The target was the chromosomal replication initiator DnaA C-terminal domain-containing protein from Chryseobacterium.

Target sequence: MKSKCRIPRIVVKICNTLDVTTKEVRSQNRRQDYCDARKIISNVLKSEGLTYEHIGRILKRNHSTIVYNLKEYDFMINSNRNFQYKVSVIKQVLKNEKAAYT

Starting nanobody: EVKLVESGGGLVQPGGSLRLSCAASGFTFNDSQIGWYRQTPGKQRDLVADIFGKRWTDYGDSVKGRFTISRDNTKNTVYLQMNSLKPEDTAVYYCAREDFGDDDTETYWGQGTQVTVSS

Predicted starting complex, target first:
Amino acid sequence: MKSKCRIPRIVVKICNTLDVTTKEVRSQNRRQDYCDARKIISNVLKSEGLTYEHIGRILKRNHSTIVYNLKEYDFMINSNRNFQYKVSVIKQVLKNEKAAYT
Amino acid sequence: EVKLVESGGGLVQPGGSLRLSCAASGFTFNDSQIGWYRQTPGKQRDLVADIFGKRWTDYGDSVKGRFTISRDNTKNTVYLQMNSLKPEDTAVYYCAREDFGDDDTETYWGQGTQVTVSS
């Protein structure tokens, strides 16, 4: 039996925190807040042990775009204050979520 | 071909425990999203627990603190440890794998294992 796949809860949580939707993140729209969300999601999912290909399936991107997103993440976390703030909020939210289940 | 085989169901008294196993084959197991669902007659399947990546778990509200999902990547197996069982936990339990294929619509289901909590 086939049914619609659920977007992983961690991805939904990141999207909600950044005030974007999973539909927007999975679209081809290049608006900066969606691009920032894709970079952050890519980094978080990679740290969870997912392959580039799996992250790509979740974000509707090929694996080379995921490699690019991760390189851009590293650049922006060191150079862009707005991006740094978004990441700090995401890290705190995910830390609180994990603690609620332990 | 994707296969999911549940086992470990049975009859147990209230307050008892059971451990369900889901043996998986036919796909890359280590980074998959796999979950346990349950269904009573005439109702839709409800999420019981799922596990994503290394350690991200989610639980239905009625089972939090009593059930634990885990995975063993060397055996391609997902477990559901069910403690403090209640009659309300009586259902058919299904293992499911979600795969984001080209069309985002692929969930693969096992055949189910019956859990009955009754004195």
């Amino acid at each position: 039996m086939k049914s619609k796949c659920r977007i992983p809860r961690i991805v939904v949580k990141i999207c909600n925190t950044l005030d974007v939707t999973t539909k927007e993140v999975r679209s081809q729209n290049r608006r900066q807040d969606y691009c920032d969300a894709r970079k952050i999601i890519s980094n978080v999912l990679k740290s969870e042990g997912l392959t580039y290909e799996h992250i790509g399936r979740i974000l509707k991107r090929n694996h080379s775009t995921i490699v690019y997103n991760l390189k851009e993440y590293d650049f922006m976390i060191n150079s862009n204050r707005n991006f740094q703030y978004k990441v700090s909020v995401i890290k705190q939210v995910l830390k609180n979520e994990k603690a609620a289940y332990t | 071909e994707v296969k999911l085989v549940e086992s470990g169901g049975g009859l147990v008294q209230p307050g008892g425990s059971l451990r369900l196993s889901c043996a998986a084959s036919g796909f890359t197991f280590n980074d998959s999203q796999i979950g346990w669902y349950r269904q009573t007659p005439g109702k839709q399947r409800d999420l019981v627990a799922d596990i994503f990546g290394k350690r991200w778990t989610d639980y239905g509200d009625s089972v939090k603190g009593r059930f634990t999902i885990s995975r063993d990547n060397t055996k391609n197996t997902v477990y559901l440890q069910m403690n403090s069982l209640k009659p309300e936990d009586t259902a058919v339990y299904y293992c499911a794998r979600e795969d984001f294929g080209d069309d985002d619509t692929e969930t693969y289901w096992g055949q189910g294992t019956q859990v009955t909590v009754s004195s």

Nothing was measured at the bench; all structures and outcomes were computational predictions.

## Variant 1: Asp58Glu, Glu106Met

After Asp58Glu in CDR2 and Glu106Met in CDR3, the nanobody was predicted to bind more loosely than the starting design. Neither sequence could be placed reliably on the target, so no contacts explained the drop. The starting design remained the current lead.

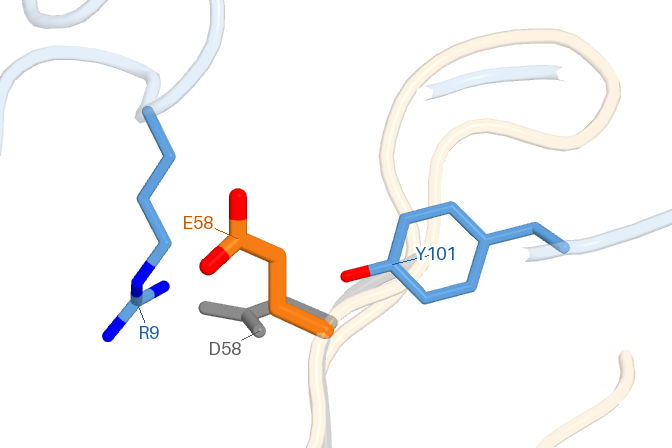
Asp58Glu is shown with the old side chain in gray, the new one in orange, and target Arg9 and Tyr101 in blue. These views use one predicted model apiece and draw its polar contacts as dashes; a bond that most other predictions lack is treated as absent in the text.

## Variant 2: Glu98Tyr, Asp99Ser, Phe100His

The computed outcome of Glu98Tyr, Asp99Ser and Phe100His was a less stable complex. CDR3 shed two negative charges and traded a hydrophobic ring for a polar one, but the binding mode stayed uncertain and the cause unclear. The mutations were dropped.

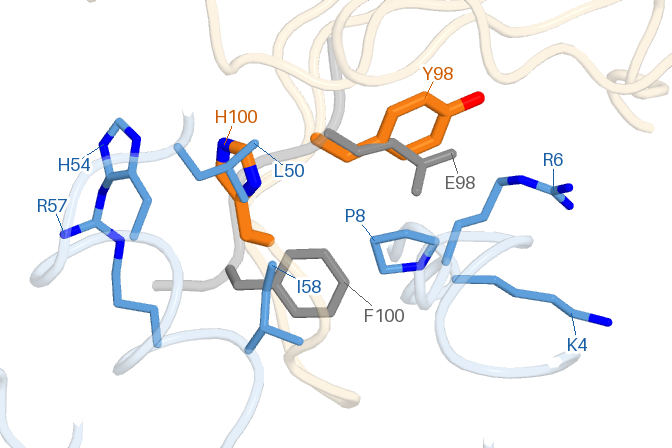
Phe100His and Glu98Tyr are shown near target Arg6, Pro8, His54, Arg57 and Ile58.

## Variant 3: Phe52Leu, Glu98Ile

When Phe52Leu in CDR2 and Glu98Ile in CDR3 were introduced into the current lead, predicted binding weakened. Aliphatic side chains replaced a ring and an acid, again with no dependable structure to interpret. The starting design was retained.

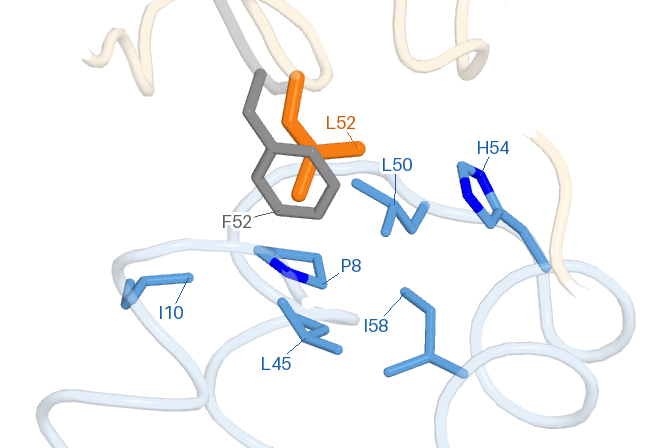
Phe52Leu is shown among target Pro8, Ile10, Leu45 and Leu50.

## Variant 4: Arg55Ser, Asp99Tyr, Asp102Gly

The variant with Arg55Ser, Asp99Tyr and Asp102Gly was modelled as a far better binder than the current lead, and replaced it. A well-defined interface appeared. In CDR2, Ser55 hydrogen-bonded to target Glu48 and Lys98. In CDR3, Tyr99 lay against target Arg57 and hydrogen-bonded to it, while the Gly102 backbone bonded to target Arg26.

Serine may have fitted where a long cation was unwelcome beside the target's lysine, and glycine may have eased a turn in the loop. The separate contributions were not resolved.

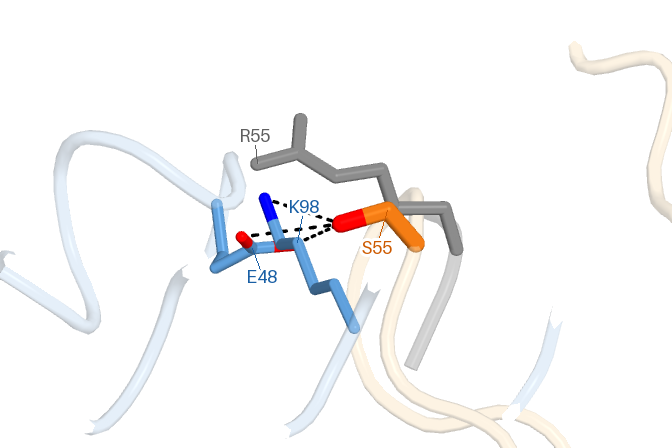
Arg55Ser is shown beside target Glu48 and Lys98.

## Variant 5: Thr105Pro

The binder bearing Thr105Pro was predicted to hold the target less well than the current lead, and was set aside. Thr105 in CDR3 had paired its backbone with that of target Ser3, whereas proline made no lasting contact. Proline lacks an amide hydrogen and restricts the backbone, either of which could have disrupted that pairing.

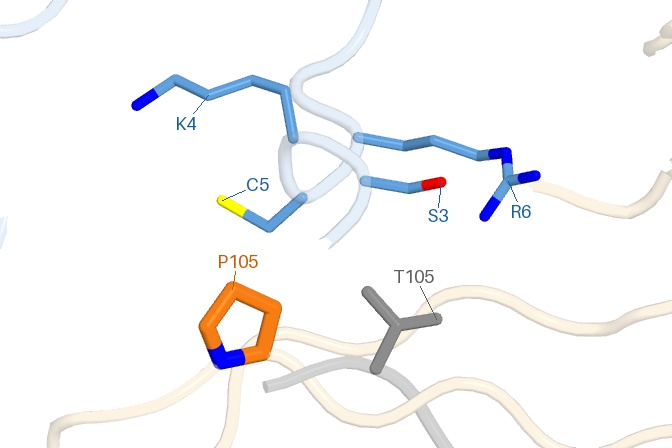
Thr105Pro is shown alongside target Ser3, Lys4, Cys5 and Arg6.

## Variant 6: Glu98Ile

Predicted affinity for the Glu98Ile variant went up, making it the current lead. Neither side chain at this CDR3 position touched the target consistently, so contacts did not explain the gain. Isoleucine perhaps supported the loop's bound shape. It had also been part of the weaker variant 3, on a different background.

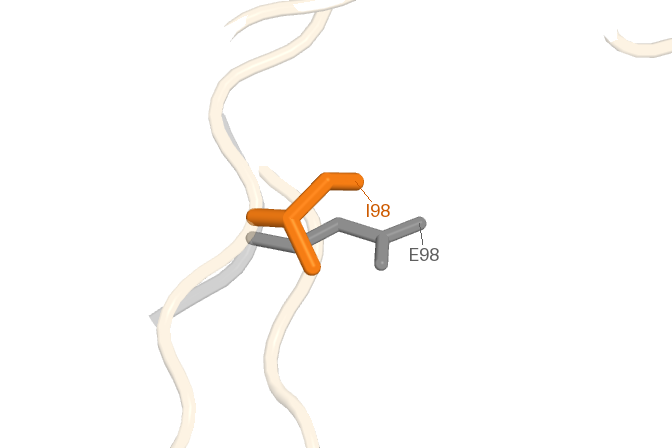
Glu98Ile is shown with no target residue near enough to draw.

## Variant 7: Thr105Phe

After Thr105Phe, the nanobody was expected to bind far more loosely, and the mutation was rejected. In the current lead, Thr105 hydrogen-bonded to target Ser3 and to the backbone of target Arg6. With phenylalanine, no reliable binding mode remained. Taken with the proline result, this suggested that the site suited a small polar side chain on a backbone free to pair.

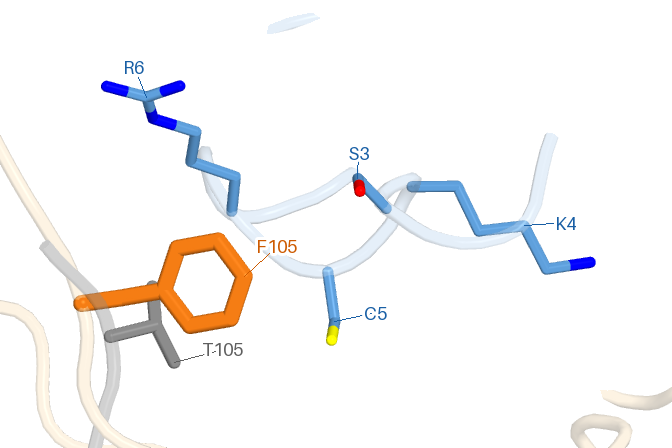
Thr105Phe is shown next to target Ser3, Lys4, Cys5 and Arg6.

## Variant 8: Phe52Leu, Glu106Trp

Together, Phe52Leu and Glu106Trp stabilized the modelled complex, and both were carried forward. In CDR2, Phe52 had rested on target Pro8, Ile10, Leu45 and Leu50, of which the smaller leucine reached only Pro8 and Leu50. In CDR3, Trp106 stayed against target Lys2 but gave up glutamate's salt bridge.

The gain therefore came despite lost contacts. Leucine may have sat more comfortably on this hydrophobic patch, though neither mutation was isolated.

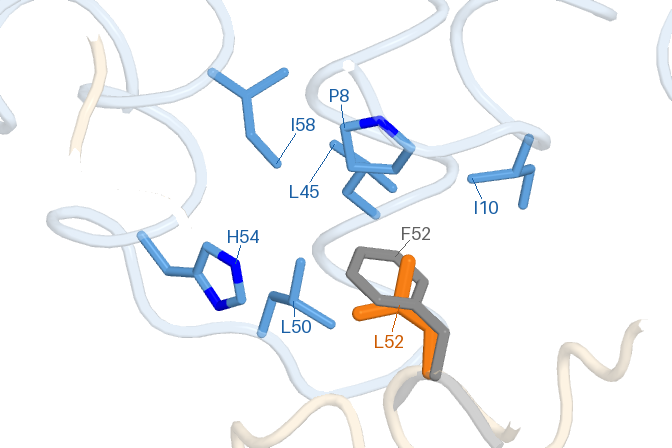
Phe52Leu is shown against target Pro8, Ile10, Leu45 and Leu50.

## Variant 9: Trp56Asn, Asp104Trp

When Trp56Asn and Asp104Trp entered the current lead, predicted binding was greatly weakened, and the pair was discarded. Trp56 in CDR2 had covered target Ile10, Leu94, Glu97 and Lys98, and Asp104 in CDR3 had formed a salt bridge with target Lys2. The variant could not be positioned with confidence, so the effect of shrinking one side chain could not be told from that of enlarging the other.

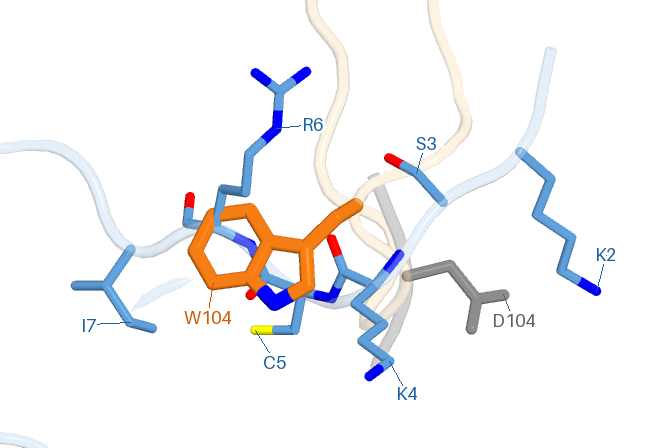
Asp104Trp is shown near target Lys2 through Ile7, with the variant laid onto the earlier design's pose.

## Variant 10: Leu52Ile

The Leu52Ile variant was computed to be a worse binder than the current lead, so leucine stayed. Both isomers touched target Pro8 and Leu50 from CDR2, and contacts alone did not distinguish them. Isoleucine branches closer to the backbone, which suggested that shape mattered here as well as hydrophobicity.

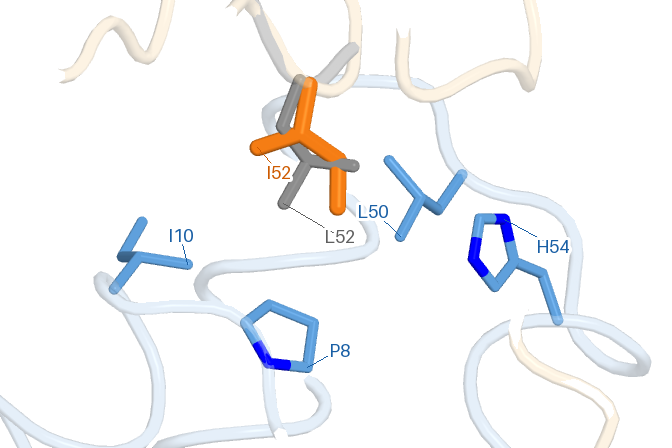
Leu52Ile is shown with target Pro8, Ile10, Leu50 and His54.

## Variant 11: Leu52Phe, Gly102Asp, Trp106Tyr

The binder bearing Leu52Phe, Gly102Asp and Trp106Tyr was predicted to stick far less well than the current lead, and was dropped. Leu52 had met target Pro8 and Leu50, the Gly102 backbone had bonded to target Arg26, and Trp106 had leaned on target Lys2. The variant had no well-defined interface. Phe52 had been compatible with one earlier, making lost flexibility at position 102 a plausible but unisolated cause.

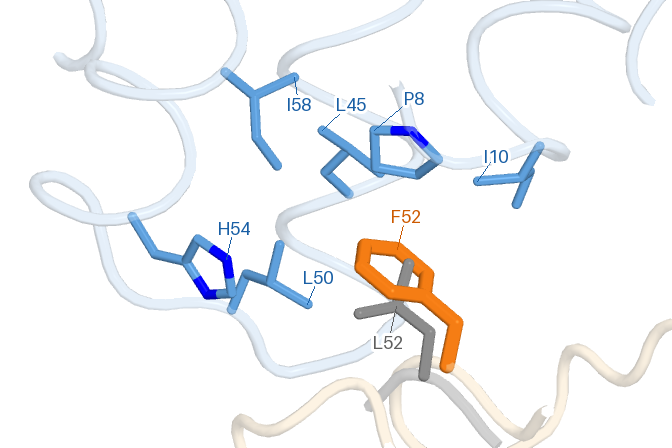
Leu52Phe is shown near target Pro8, Ile10, Leu45 and Leu50.

## Variant 12: Gly53Glu, Asp58Thr

Predicted affinity for the variant with Gly53Glu and Asp58Thr fell sharply, and neither CDR2 mutation was kept. Gly53 had just grazed target Glu48 and Leu50, while Asp58 had formed a salt bridge with target Arg9. The variant's placement was uncertain. Threonine could not supply that charge pairing, and the new glutamate may have crowded or repelled target Glu48; either could have contributed.

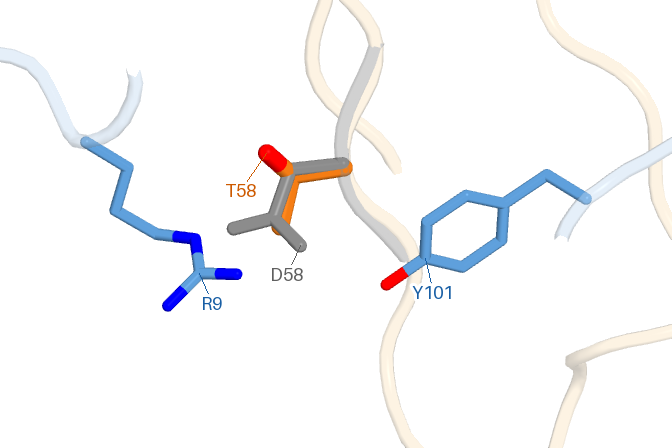
Asp58Thr is shown with target Arg9 and Tyr101, the variant overlaid on the earlier design's pose.

## Variant 13: Asp31Glu, Ile98Leu, Phe100Tyr

The predicted outcome of Asp31Glu, Ile98Leu and Phe100Tyr was a strongly destabilized complex, and the current lead stood. In CDR1, Glu31 still bonded to target His54 but lost aspartate's hydrogen bonds to target Thr51. In CDR3, Leu98 pressed against target Arg6, which isoleucine had only brushed. Tyr100 bonded to that arginine's backbone and exchanged phenylalanine's contact with target Ile7 for Pro8.

Elsewhere, binder Trp56 and Thr105 gained packing, but Tyr99 lost its hydrogen bond to target Arg57. The new contacts may have come at the cost of a shifted CDR3.

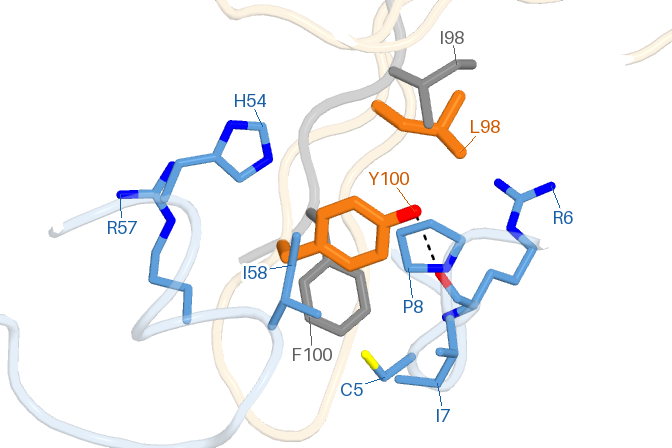
Phe100Tyr and Ile98Leu are shown among target Cys5, Arg6, Ile7, Pro8 and Arg57.

## Variant 14: Lys54Arg, Ser55Asn, Gly101Arg

When Lys54Arg, Ser55Asn and Gly101Arg were introduced, computed binding became much weaker, and the set was rejected. In CDR2, Arg54 preserved most of lysine's contacts with target Ser47 and Glu48. Asn55 kept the backbone bond to target Glu48 but lost serine's side-chain bonds to Glu48 and Lys98.

In CDR3, Gly101 had lightly touched target Arg57, whereas Arg101 found no stable partner, and binder Tyr99 again lost its bond to Arg57. Repulsion between the arginines may have contributed. A new hydrogen bond from binder Tyr37 to target Arg6 did not compensate.

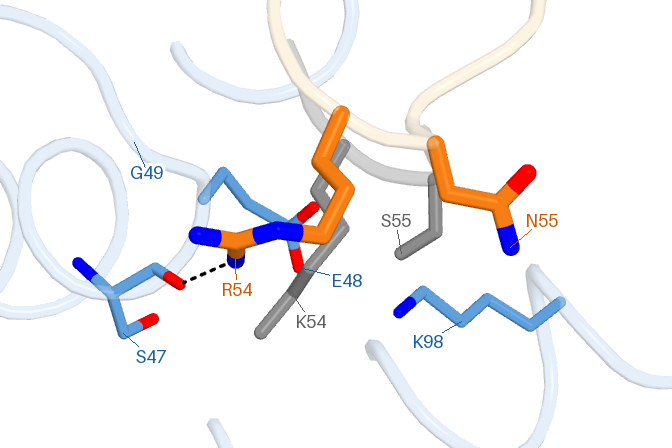
Lys54Arg and Ser55Asn are shown beside target Ser47, Glu48, Gly49 and Lys98.

## Variant 15: Asp31Glu, Tyr59Phe, Asp104Tyr

The variant with Asp31Glu, Tyr59Phe and Asp104Tyr was predicted to be about as good a binder as the current lead, which was retained. Glu31 again lost the hydrogen bonds to target Thr51, and also the backbone bond to target His54. Phe59 in CDR2 met target Tyr101 as tyrosine had. Tyr104 lay against target Lys2 without the former salt bridge, and binder Phe100 gained contact with target Pro8. Losses and gains may have cancelled, and Glu31 alone seemed unlikely to explain variant 13.

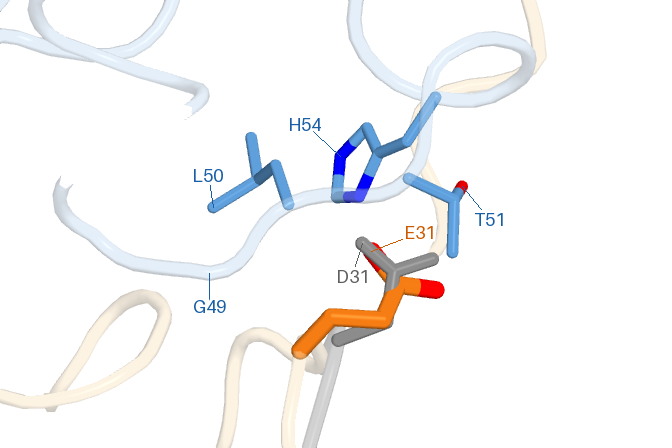
Asp31Glu is shown with target Gly49, Leu50, Thr51 and His54.

## Variant 16: Trp56Asn, Asp104Tyr, Trp106Glu

The binder bearing Trp56Asn, Asp104Tyr and Trp106Glu was expected to grip the target better than the current lead, and took its place. Asn56 gave up tryptophan's contacts with target Leu94, Glu97 and Lys98, kept Ile10 and the backbone bond to Glu48, and now also rested against Glu48. Tyr104 and Glu106 both touched target Lys2 without a salt bridge, while binder Phe100 again reached target Pro8.

The acidic and aromatic residues at these CDR3 positions had effectively swapped places, perhaps improving the loop's fit, though no single mutation could be credited. Since Asn56 was tolerated here, the drop in variant 9 more likely reflected Trp104 or that particular combination.

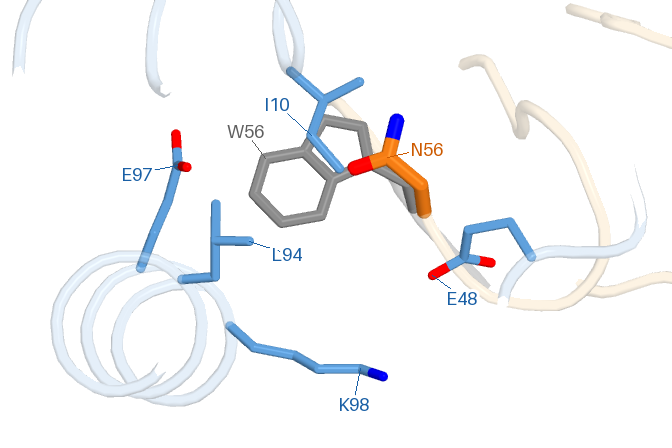
Trp56Asn is shown among target Ile10, Glu48, Leu94, Glu97 and Lys98.

## Variant 17: Leu52Tyr, Asp103Ser

Predicted affinity for the variant with Leu52Tyr and Asp103Ser went down steeply, and it was discarded. Leu52 had sat on target Pro8 and Leu50, and Asp103 in CDR3 had formed a salt bridge with target Lys60. No trustworthy complex emerged for the variant. A bulky, hydroxyl-bearing ring on the hydrophobic patch, the missing charge, or both may have been responsible.

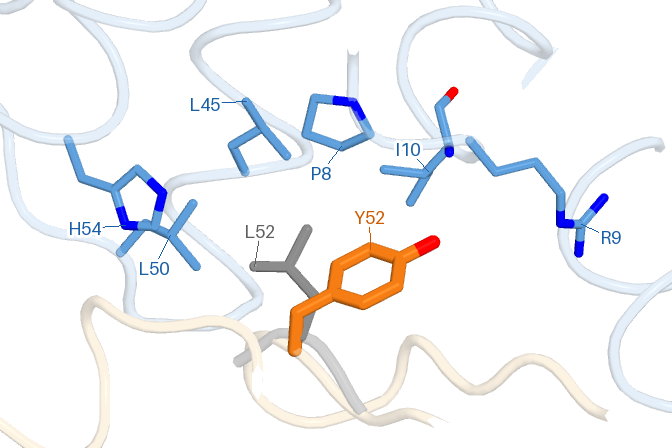
Leu52Tyr is shown near target Pro8, Ile10, Leu45 and Leu50, with the variant placed in the earlier design's pose.

## Final design

Variant 16 was the best overall, with a confidently modelled interface and far better predicted binding than the start. It carried Phe52Leu, Arg55Ser, Trp56Asn, Glu98Ile, Asp99Tyr, Asp102Gly and Asp104Tyr, with position 106 back at its original glutamate.

Final sequence: EVKLVESGGGLVQPGGSLRLSCAASGFTFNDSQIGWYRQTPGKQRDLVADILGKSNTDYGDSVKGRFTISRDNTKNTVYLQMNSLKPEDTAVYYCARIYFGGDYTETYWGQGTQVTVSS

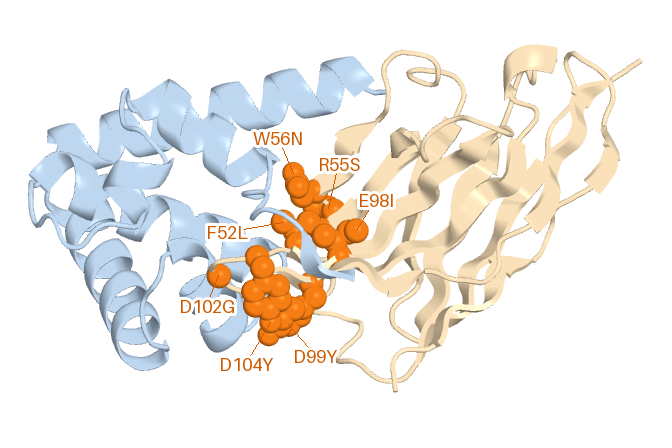
The whole final complex is shown with the target in pale blue, the binder in pale orange, and side chains that differ from the start as orange spheres.

## What this target wants from a binder

In CDR3, the predictions favored aromatic and hydrogen-bonding groups along a largely basic target surface. Tyr99 and Phe100 engaged target Arg57, with Phe100 also covering target Cys5 through Pro8, Arg26 and Ile58. Flexible Gly102 met target Arg26, and acidic Asp103 paired with target Lys60. Thr105 and Thr107 paired backbones with target Ser3 and Met1. Target Lys2 needed no salt bridge from positions 104 or 106, and isoleucine was preferred to glutamate at 98 once the interface had formed.

In CDR2, the models favored leucine at 52 for target Pro8 and Leu50, polar Lys54, Ser55 and Asn56 around target Glu48, and acidic Asp58 opposite target Arg9. Tyr59 and framework Lys64 rested on target Tyr101, while Asp31 in CDR1 hydrogen-bonded to target Thr51 and His54.

The clearest substitutions to avoid, each predicted to weaken binding alone, were proline or phenylalanine at binder position 105 and isoleucine at 52. Evidence from combinations also argued, less directly, against enlarging the binder's Gly53, Ser55, Gly101 or Gly102, removing its charges at 58 or 103, or placing tyrosine at 52 or 100 or tryptophan at 104.